Nanobody substitutions against a bacterial ribosome-associated protein

The target is a ribosome-associated protein from bacteria, possibly a single domain of it. The site on it combines a helix, strands and loops, where acidic side chains lie among hydrophobic ones.

Target sequence: MTNRDDHAATTSDAPAHAESLPLRDDMIRLGQALKLAALVDDGAMAREVIEAGEVTVNGQVRTQRGAQLRDGDVVEFAGEAFVVAASRA

Starting nanobody (VHH) sequence: EVQLVESGGGLVQPGGSLTLSCAASGFTVSSVTMAWYRQAPGKKRELVAFITRGGRIRYMDSVKGRFTISRDNAKNSVYLQMNSLRAEDTAVYYCAASFPGRPGPSWGQGTLVTVSS

Computed backbone of the complex, before any changes:
């Protein structure tokens, strides 16, 4: 038995594996993270999708666009995902 | 029960047009973000366009100006008008719905678009 598999257990329809979102700081706010990851075009769009409950952080819905994200936090929206990669601890 | 049924795919020559349809049931298309994805042979599924519940729209750059996403709330459907089609647009196209509290979207079964001379 090997741990080689084709990602059958990871997600619904294998969303993009959490690509790294590198930061200069140790924190980014959720709305800014969606913009930086190019998942939304502007702050108004970020606010709309976050407040609608369509965005999760580590599998939990976050409805505040100011929610703080730190190294290792996984964000998902609309079948896309990224992981926050802070450049300093 | 949530269902998404895509239709409208087919074989078309470069420069041609197709309209894809996504009929939804079990929810209202205006209550969530609706998206089109595509998956070309041997490639990862990629986002094409989405429309938020408030009607804000985003397109991937390679389709801007050629594709138009729209929503018809009376028919509970979402559409993708594809113009000026190119060989690289060949893919299975999927309709997707993002629901609050779920980590991933609900997917349709897909409709194949082949752009070939």
């Amino acid at each position: 038995m090997t741990n080689r598999d084709d990602h059958a257990a990871t997600t619904s329809d294998a969303p993009a594996h959490a690509e790294s979102l590198p930061l200069r700081d140790d924190m980014i706010r959720l709305g800014q993270a969606l913009k930086l990851a190019a998942l939304v075009d502007d702050g108004a769009m970020a606010r709309e999708v976050i407040e609608a409950g369509e965005v999760t952080v580590n599998g939990q819905v976050r409805t505040q666009r100011g929610a703080q994200l730190r190294d290792g936090d996984v964000v998902e929206f609309a079948g896309e995902a990224f992981v926050v990669a802070a450049s300093r601890a | 029960e949530v269902q998404l049924v895509e239709s409208g795919g087919g074989l078309v020559q470069p420069g041609g047009s197709l309209t894809l349809s996504c009929a939804a049931s079990g929810f209202t298309v205006s209550s969530v973000t609706m998206a089109w994805y595509r998956q070309a042979p041997g490639k990862k599924r990629e986002l094409v366009a989405f429309i938020t519940r408030g009607g804000r729209i985003r397109y991937m750059d390679s389709v801007k100006g050629r594709f138009t996403i729209s929503r018809d709330n009376a028919k509970n459907s979402v559409y993708l008008q594809m113009n000026s089609l190119r060989a690289e647009d060949t893919a299975v196209y999927y309709c997707a719905a993002s629901f609050p509290g779920r980590p991933g979207p609900s997917w349709g079964q897909g409709t194949l678009v082949t752009v070939s001379s």

Residues are numbered sequentially along each chain, without an antibody numbering scheme. All structures and binding effects here are computed, and none is measured.

In the starting design, CDR1 residue T33 hydrogen bonds to target E54. In CDR2, F50 rests against target M45 and F77, while R56 and R58 form salt bridges with target E48 and D41, respectively. CDR3 meets target G53 and G79, and framework Y37 lies along target A78, G79 and E80. Each variant is made from, and compared with, the best design so far, called the current lead.

1. What does R58K do to the binder's predicted affinity? It raises it greatly, and this variant becomes the current lead. Lysine keeps the salt bridge from CDR2 to target D41 but gives up arginine's hydrogen bond to the target A38 backbone and its packing on A38 and V40. Elsewhere, binder T33 and F50 gain packing on target A78, and binder R53 bonds to the target A52 backbone, while hydrogen bonds to target E48 disappear. The shorter side chain may let the wider interface settle more favorably.

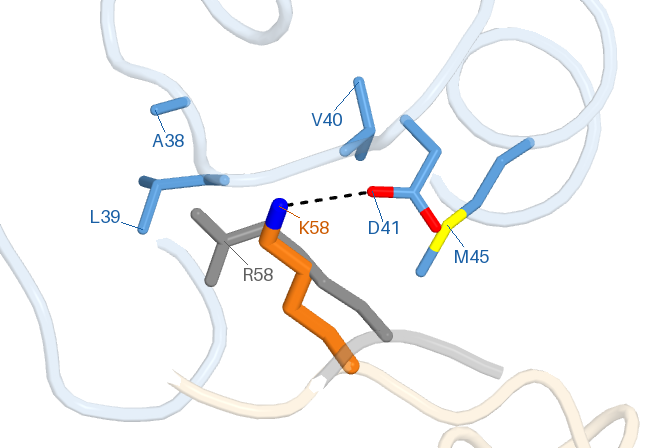
R58K is shown with the old side chain in gray, the new one in orange, and target A38, L39, V40, D41 and M45 in blue. The close-ups each come from a single predicted structure, whose polar contacts are dashed; the description keeps to bonds found in a majority of the models.

2. Do I57T, K58N and S98L leave binding better or worse? Much worse, by prediction. N58 replaces the salt bridge to target D41 with a hydrogen bond and packs on target M45, while T57 stays peripheral. In CDR3, L98 adds packing on target E54 and F77 but loses serine's bond to the target G79 backbone. The binder shifts, and its Y37 loses hydrogen bonds. Either the missing charge or the larger CDR3 residue could be responsible.

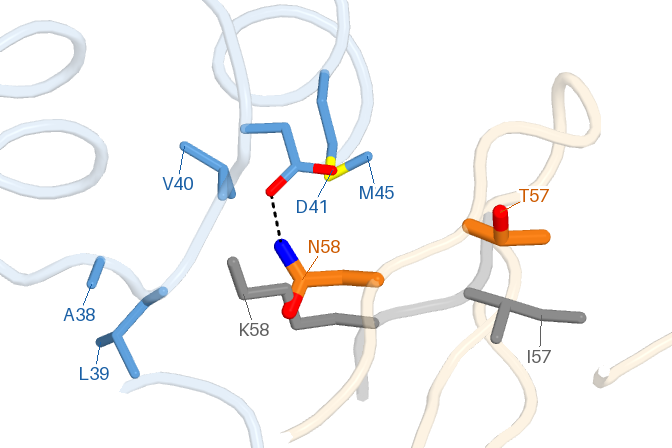
K58N and I57T are shown near target D41 and M45.

3. How would you describe the impact of S98V on binding? Positive, most likely, by the computed comparison, so V98 joins K58 in the current lead. This CDR3 position loses its hydrogen bond to the target G79 backbone and keeps its packing on target A78. A compact, nonpolar valine plausibly suits that alanine better than a hydroxyl, which is costly to remove from water.

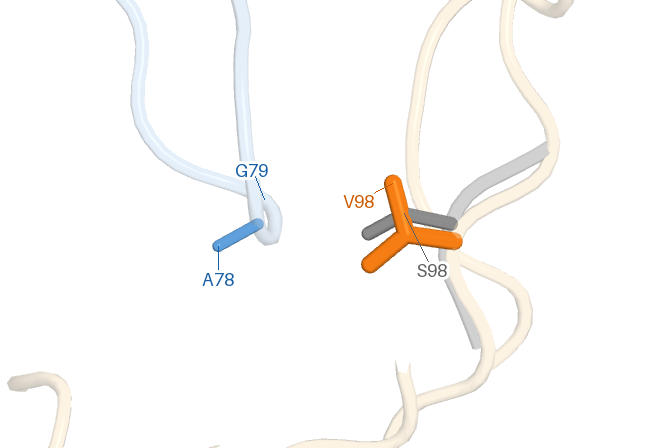
S98V is shown beside target A78 and G79.

4. Which is expected to bind more tightly, the variant with V32M, R56F and G101D or the current lead? The current lead, by far. F56 preserves packing on target M45 and E48 but cannot make arginine's salt bridges to target D42 and E48. M32 in CDR1 still only grazes target E54, and D101 in CDR3 has no stable partner. A more negative binder may suit this acidic site poorly, though no single substitution can be blamed.

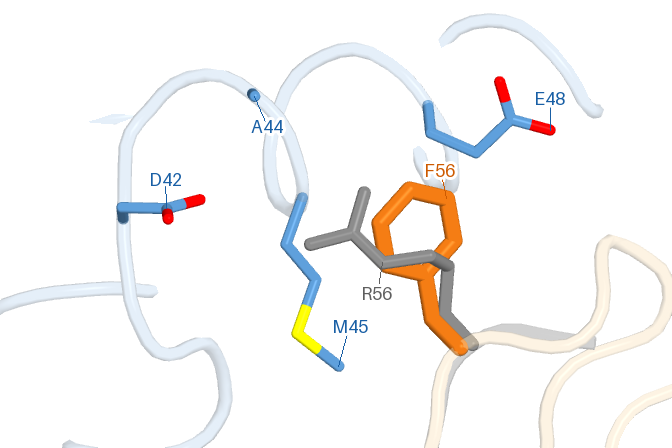
R56F is shown with target D42, A44, M45 and E48.

5. Would ordering G101N give you a better binder? No, it is predicted to be equivalent, and the current lead stays. Glycine here in CDR3 only brushes target T56 and G59, and asparagine similarly brushes target V61. The added amide seems to find nothing useful at this edge of the interface.

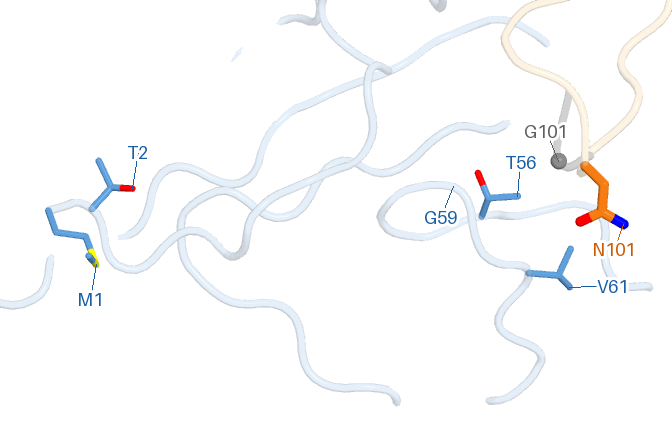
G101N is shown near target T56, G59 and V61.

6. Where does the variant with T52I, G54Y and K58R land relative to the current lead? Far below it in predicted binding. Within CDR2, I52 packs on target V49 as threonine does, and Y54 finds no lasting contact. R58 keeps the salt bridge to target D41 and adds contacts with target A38, V40 and M45. These contacts do not explain the loss, although it agrees with the preference for lysine in variant 1.

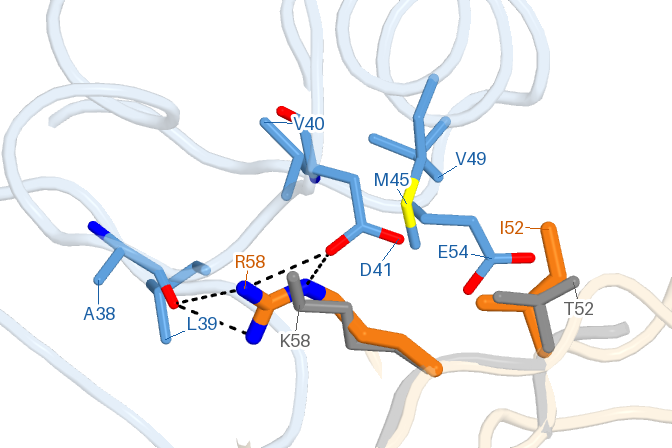
K58R and T52I are shown near target D41, M45 and V49, with the old binder laid onto the new pose.

7. What do T52L, R53H and P100H do to predicted affinity? They lower it sharply. L52 reaches beyond target V49 to E54 and F77. H53 hydrogen bonds to target E54 but loses arginine's packing there and its bond to the target A52 backbone. H100, like proline, rests on target E54, while binder T33 loses its backbone bond to that residue. Changing so many neighbors of one glutamate may disturb its fit.

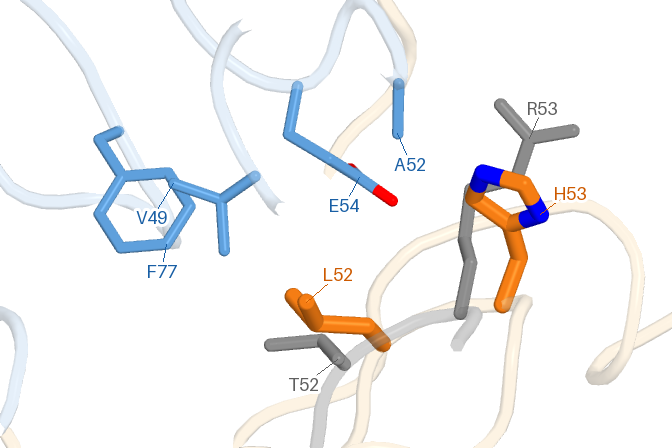
T52L and R53H are shown with target V49, A52, E54 and F77.

8. Is binding better or worse with V32A, K58R and V98S? It is computed to be much worse. A32 loses a faint contact with target E54, R58 again spreads over the loop around target D41, and S98 trades packing on target A78 for a bond to the G79 backbone. Binder T33 also loses its backbone bond to target E54. Undoing both earlier gains probably accounts for much of the decline.

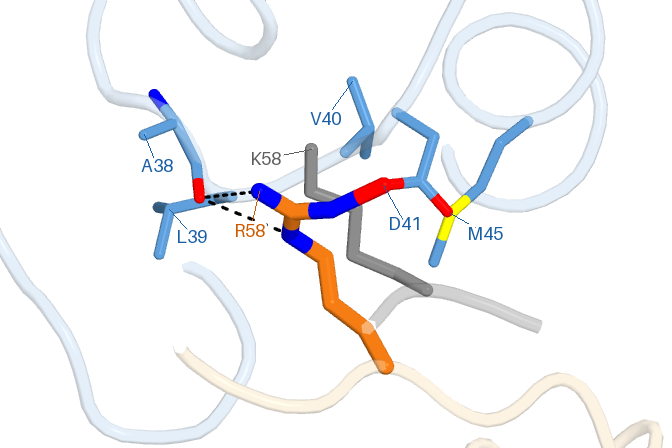
K58R is shown against target A38, L39, V40, D41 and M45.

9. What impact is R56M expected to have on binding? A negligible one, most likely, so R56 stays. Methionine maintains the packing on target M45 and E48, the salt bridges to target D42 and E48 vanish, and the binder repositions. This suggests that those charge pairs bring little net benefit, perhaps because water competes for them.

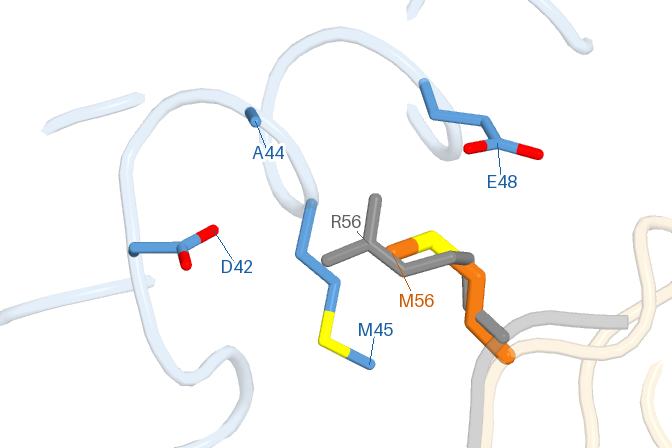
R56M is shown beside target D42, A44, M45 and E48.

10. Which binds more tightly, the R56K variant or the current lead? Neither, as modelled, and the lead is unchanged. Lysine keeps the positive charge, yet in a shifted pose it forms no salt bridge with target D42 or E48. Like methionine, it still lies against target M45 and E48, so a long, flexible side chain appears sufficient here.

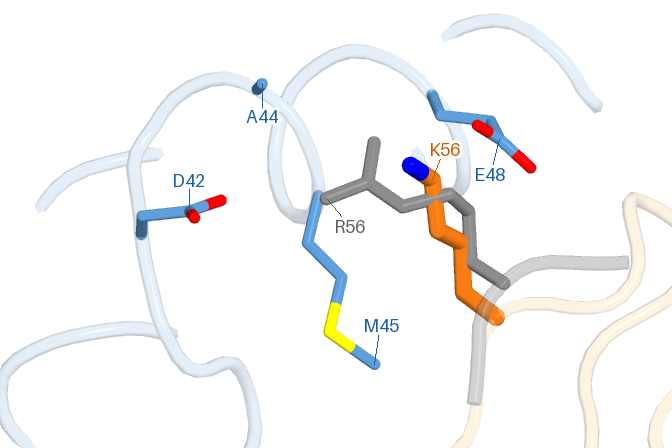
R56K is shown beside target D42, A44, M45 and E48.

11. Would combining T33Y, V98S and P105Y give you a better binder? No, the prediction is a far worse one. In the current lead, T33 hydrogen bonds to target E54, T33 and V98 pack on target A78, and P105 sits against target G79. The variant cannot be placed reliably, so its contacts are unknown. The tyrosines may be too large, and serine reverses an earlier gain.

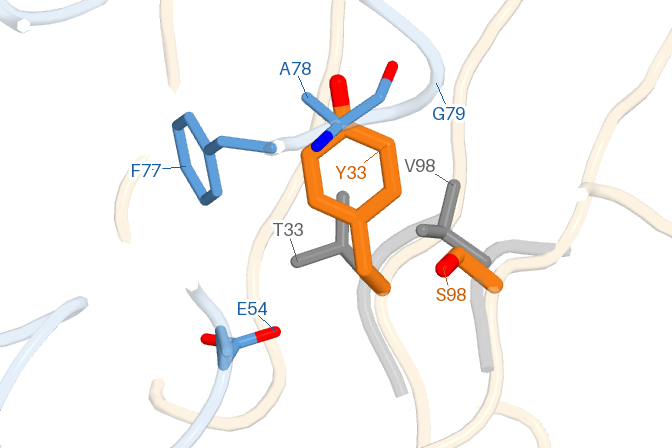
T33Y and V98S are laid onto the earlier design's pose near target E54, F77, A78 and G79.

12. Where do T33F, R53K and P100H put the design relative to the current lead? Far below it in computed binding, with no dependable bound arrangement. The original residues all contact target E54, each from a different CDR. Phenylalanine lacks threonine's hydroxyl and needs much more room, which could matter, but its effect cannot be separated from the others.

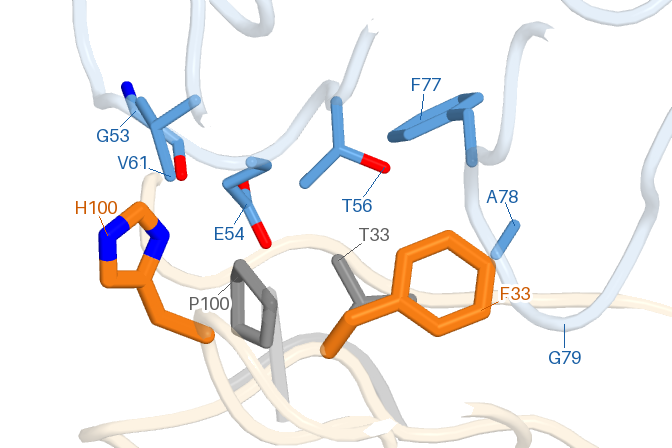
T33F and P100H are laid onto the earlier design's pose near target G53, E54 and A78.

13. What does K58I do to expected affinity? It lowers it greatly. Lysine packs on target L39 and pairs with target D41, whereas the isoleucine variant has no clearly defined position on the target. A short, branched hydrocarbon cannot pair with aspartate, so this lone substitution suggests that reach and positive charge matter here.

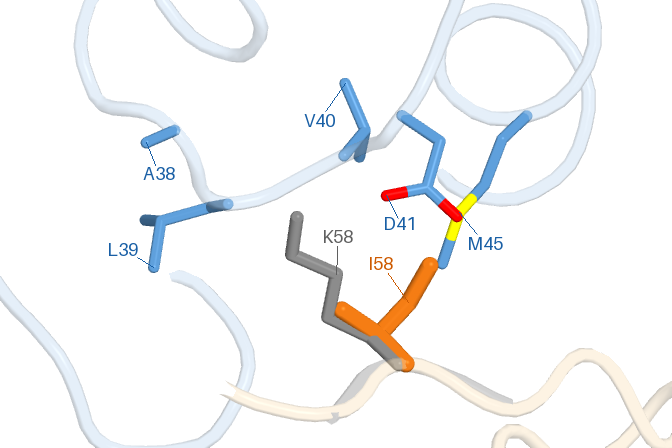
K58I is laid onto the earlier design's pose near target L39, V40 and D41.

14. Does R53N leave the nanobody binding better or worse? Worse, according to the prediction. Arginine in CDR2 bonds to the target A52 backbone, lies against target E54 and bonds to that glutamate through its own backbone. With asparagine the binder shifts, and the residue merely skims target E48 and A52. It may be too short to sustain the contact with target E54.

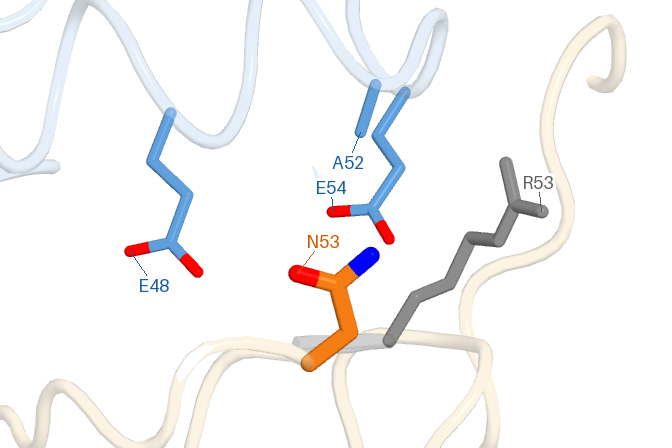
R53N is shown with target E48, A52 and E54.

15. How would you describe the joint impact of F50V, R53M and I57T? Positive for predicted binding, and all three CDR2 substitutions enter the current lead. V50 keeps contact with target A78 but loses M45 and F77. M53 retains the packing and backbone bond to target E54, without the bond to A52, and T57 remains marginal. Binder K58 gains a hydrogen bond to the target A38 backbone, while binder T33 loses its backbone bond to target E54. CDR2 may seat better overall, but the credit belongs to the set.

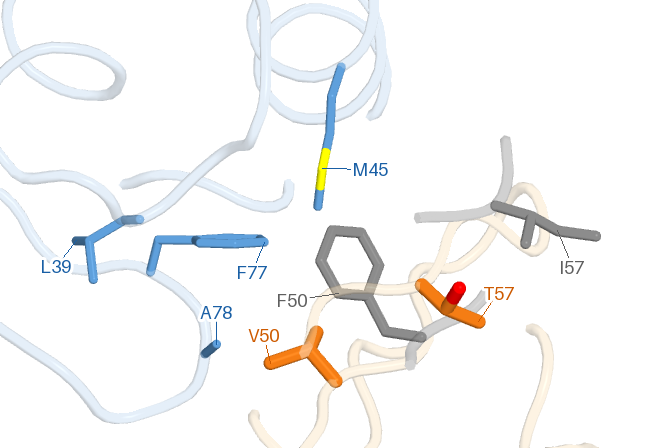
F50V and I57T are shown with target L39, M45, F77 and A78.

16. Between the G101L variant and the current lead, which is modelled to bind more tightly? The current lead, by a wide margin. Glycine only skirts target T56 and G59, and the variant yields no trustworthy pose, so contacts leave the loss unexplained. Since asparagine is tolerated in an earlier lead, leucine's hydrophobic bulk is a likelier cause than a strict need for glycine in CDR3.

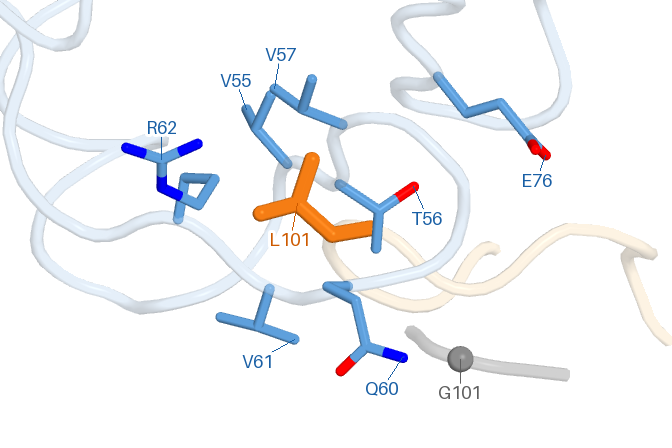
G101L is laid onto the earlier design's pose near target T56, V57, Q60 and V61.

17. Would ordering R56K, K58V and V98Y together get you a better binder? No, expect a much worse one, whose placement is uncertain. Valine cannot reproduce the salt bridge from K58 to target D41, and tyrosine may crowd the spot where V98 meets target A78. R56 pairs with target E48, but R56K alone is neutral in an earlier lead, so suspicion falls on the other two.

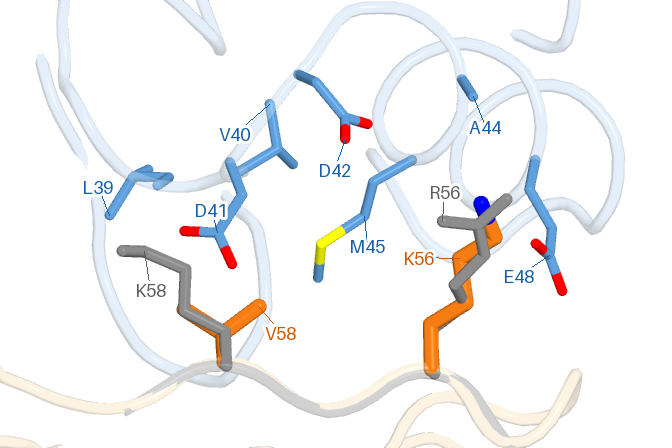
K58V and R56K are laid onto the earlier design's pose near target D41, M45 and E48.

18. Where does the variant with T33G, G54L and R56M land against the current lead? Far below it in predicted affinity, and without a reliable bound structure. Glycine removes the side chain with which T33 meets target E54 and A78, and leucine adds bulk where binder G54 hardly reaches the target. Methionine cannot form the salt bridge to target E48, but its earlier tolerance points toward the other substitutions.

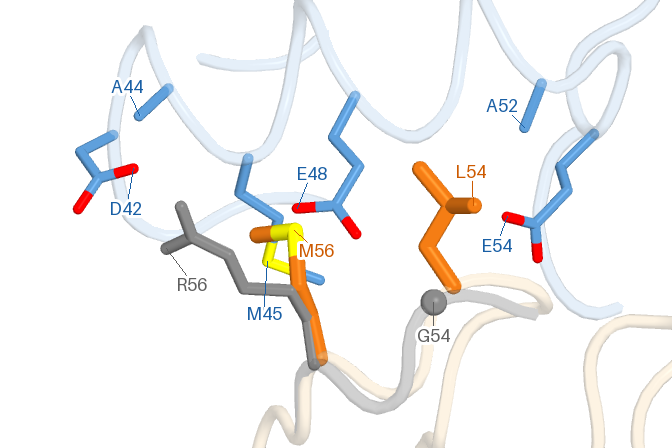
R56M and G54L are laid onto the earlier design's pose near target M45, E48, A52 and E54.

The best design overall is variant 15, which carries F50V, R53M, I57T, R58K and S98V and is predicted to bind far better than the start, with a confidently modelled interface.

Final sequence: EVQLVESGGGLVQPGGSLTLSCAASGFTVSSVTMAWYRQAPGKKRELVAVITMGGRTKYMDSVKGRFTISRDNAKNSVYLQMNSLRAEDTAVYYCAAVFPGRPGPSWGQGTLVTVSS

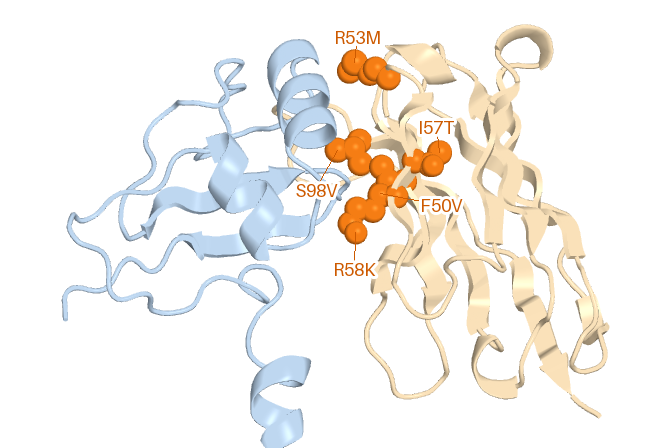
The final complex is shown with the target in pale blue, the binder in pale orange, and side chains that differ from the start as orange spheres.

Against this target, the predictions favor lysine at binder position 58, paired with target D41, and a compact valine at 98 against target A78. They also favor a long side chain at 53 along target E54, with methionine succeeding in company with V50 and T57. Binder position 56 is more permissive, accepting arginine, lysine or methionine against the target helix.

The rest of the favored interface comes from the small, polar T33 at target E54, T52 on target V49, and P100 and P105 on target E54 and G79. Framework Y37 and L47, neither of them varied, meet the region around target E80.

The predictions argue against arginine or an uncharged residue at binder position 58, asparagine at 53 and leucine at 101. Replacing T33 or enlarging positions 52, 54 or 98 also looks risky, though that evidence comes only from combined substitutions. Extra contacts alone are a poor guide here, since arginine at 58 can touch more of the target than lysine and still give weaker predicted binding.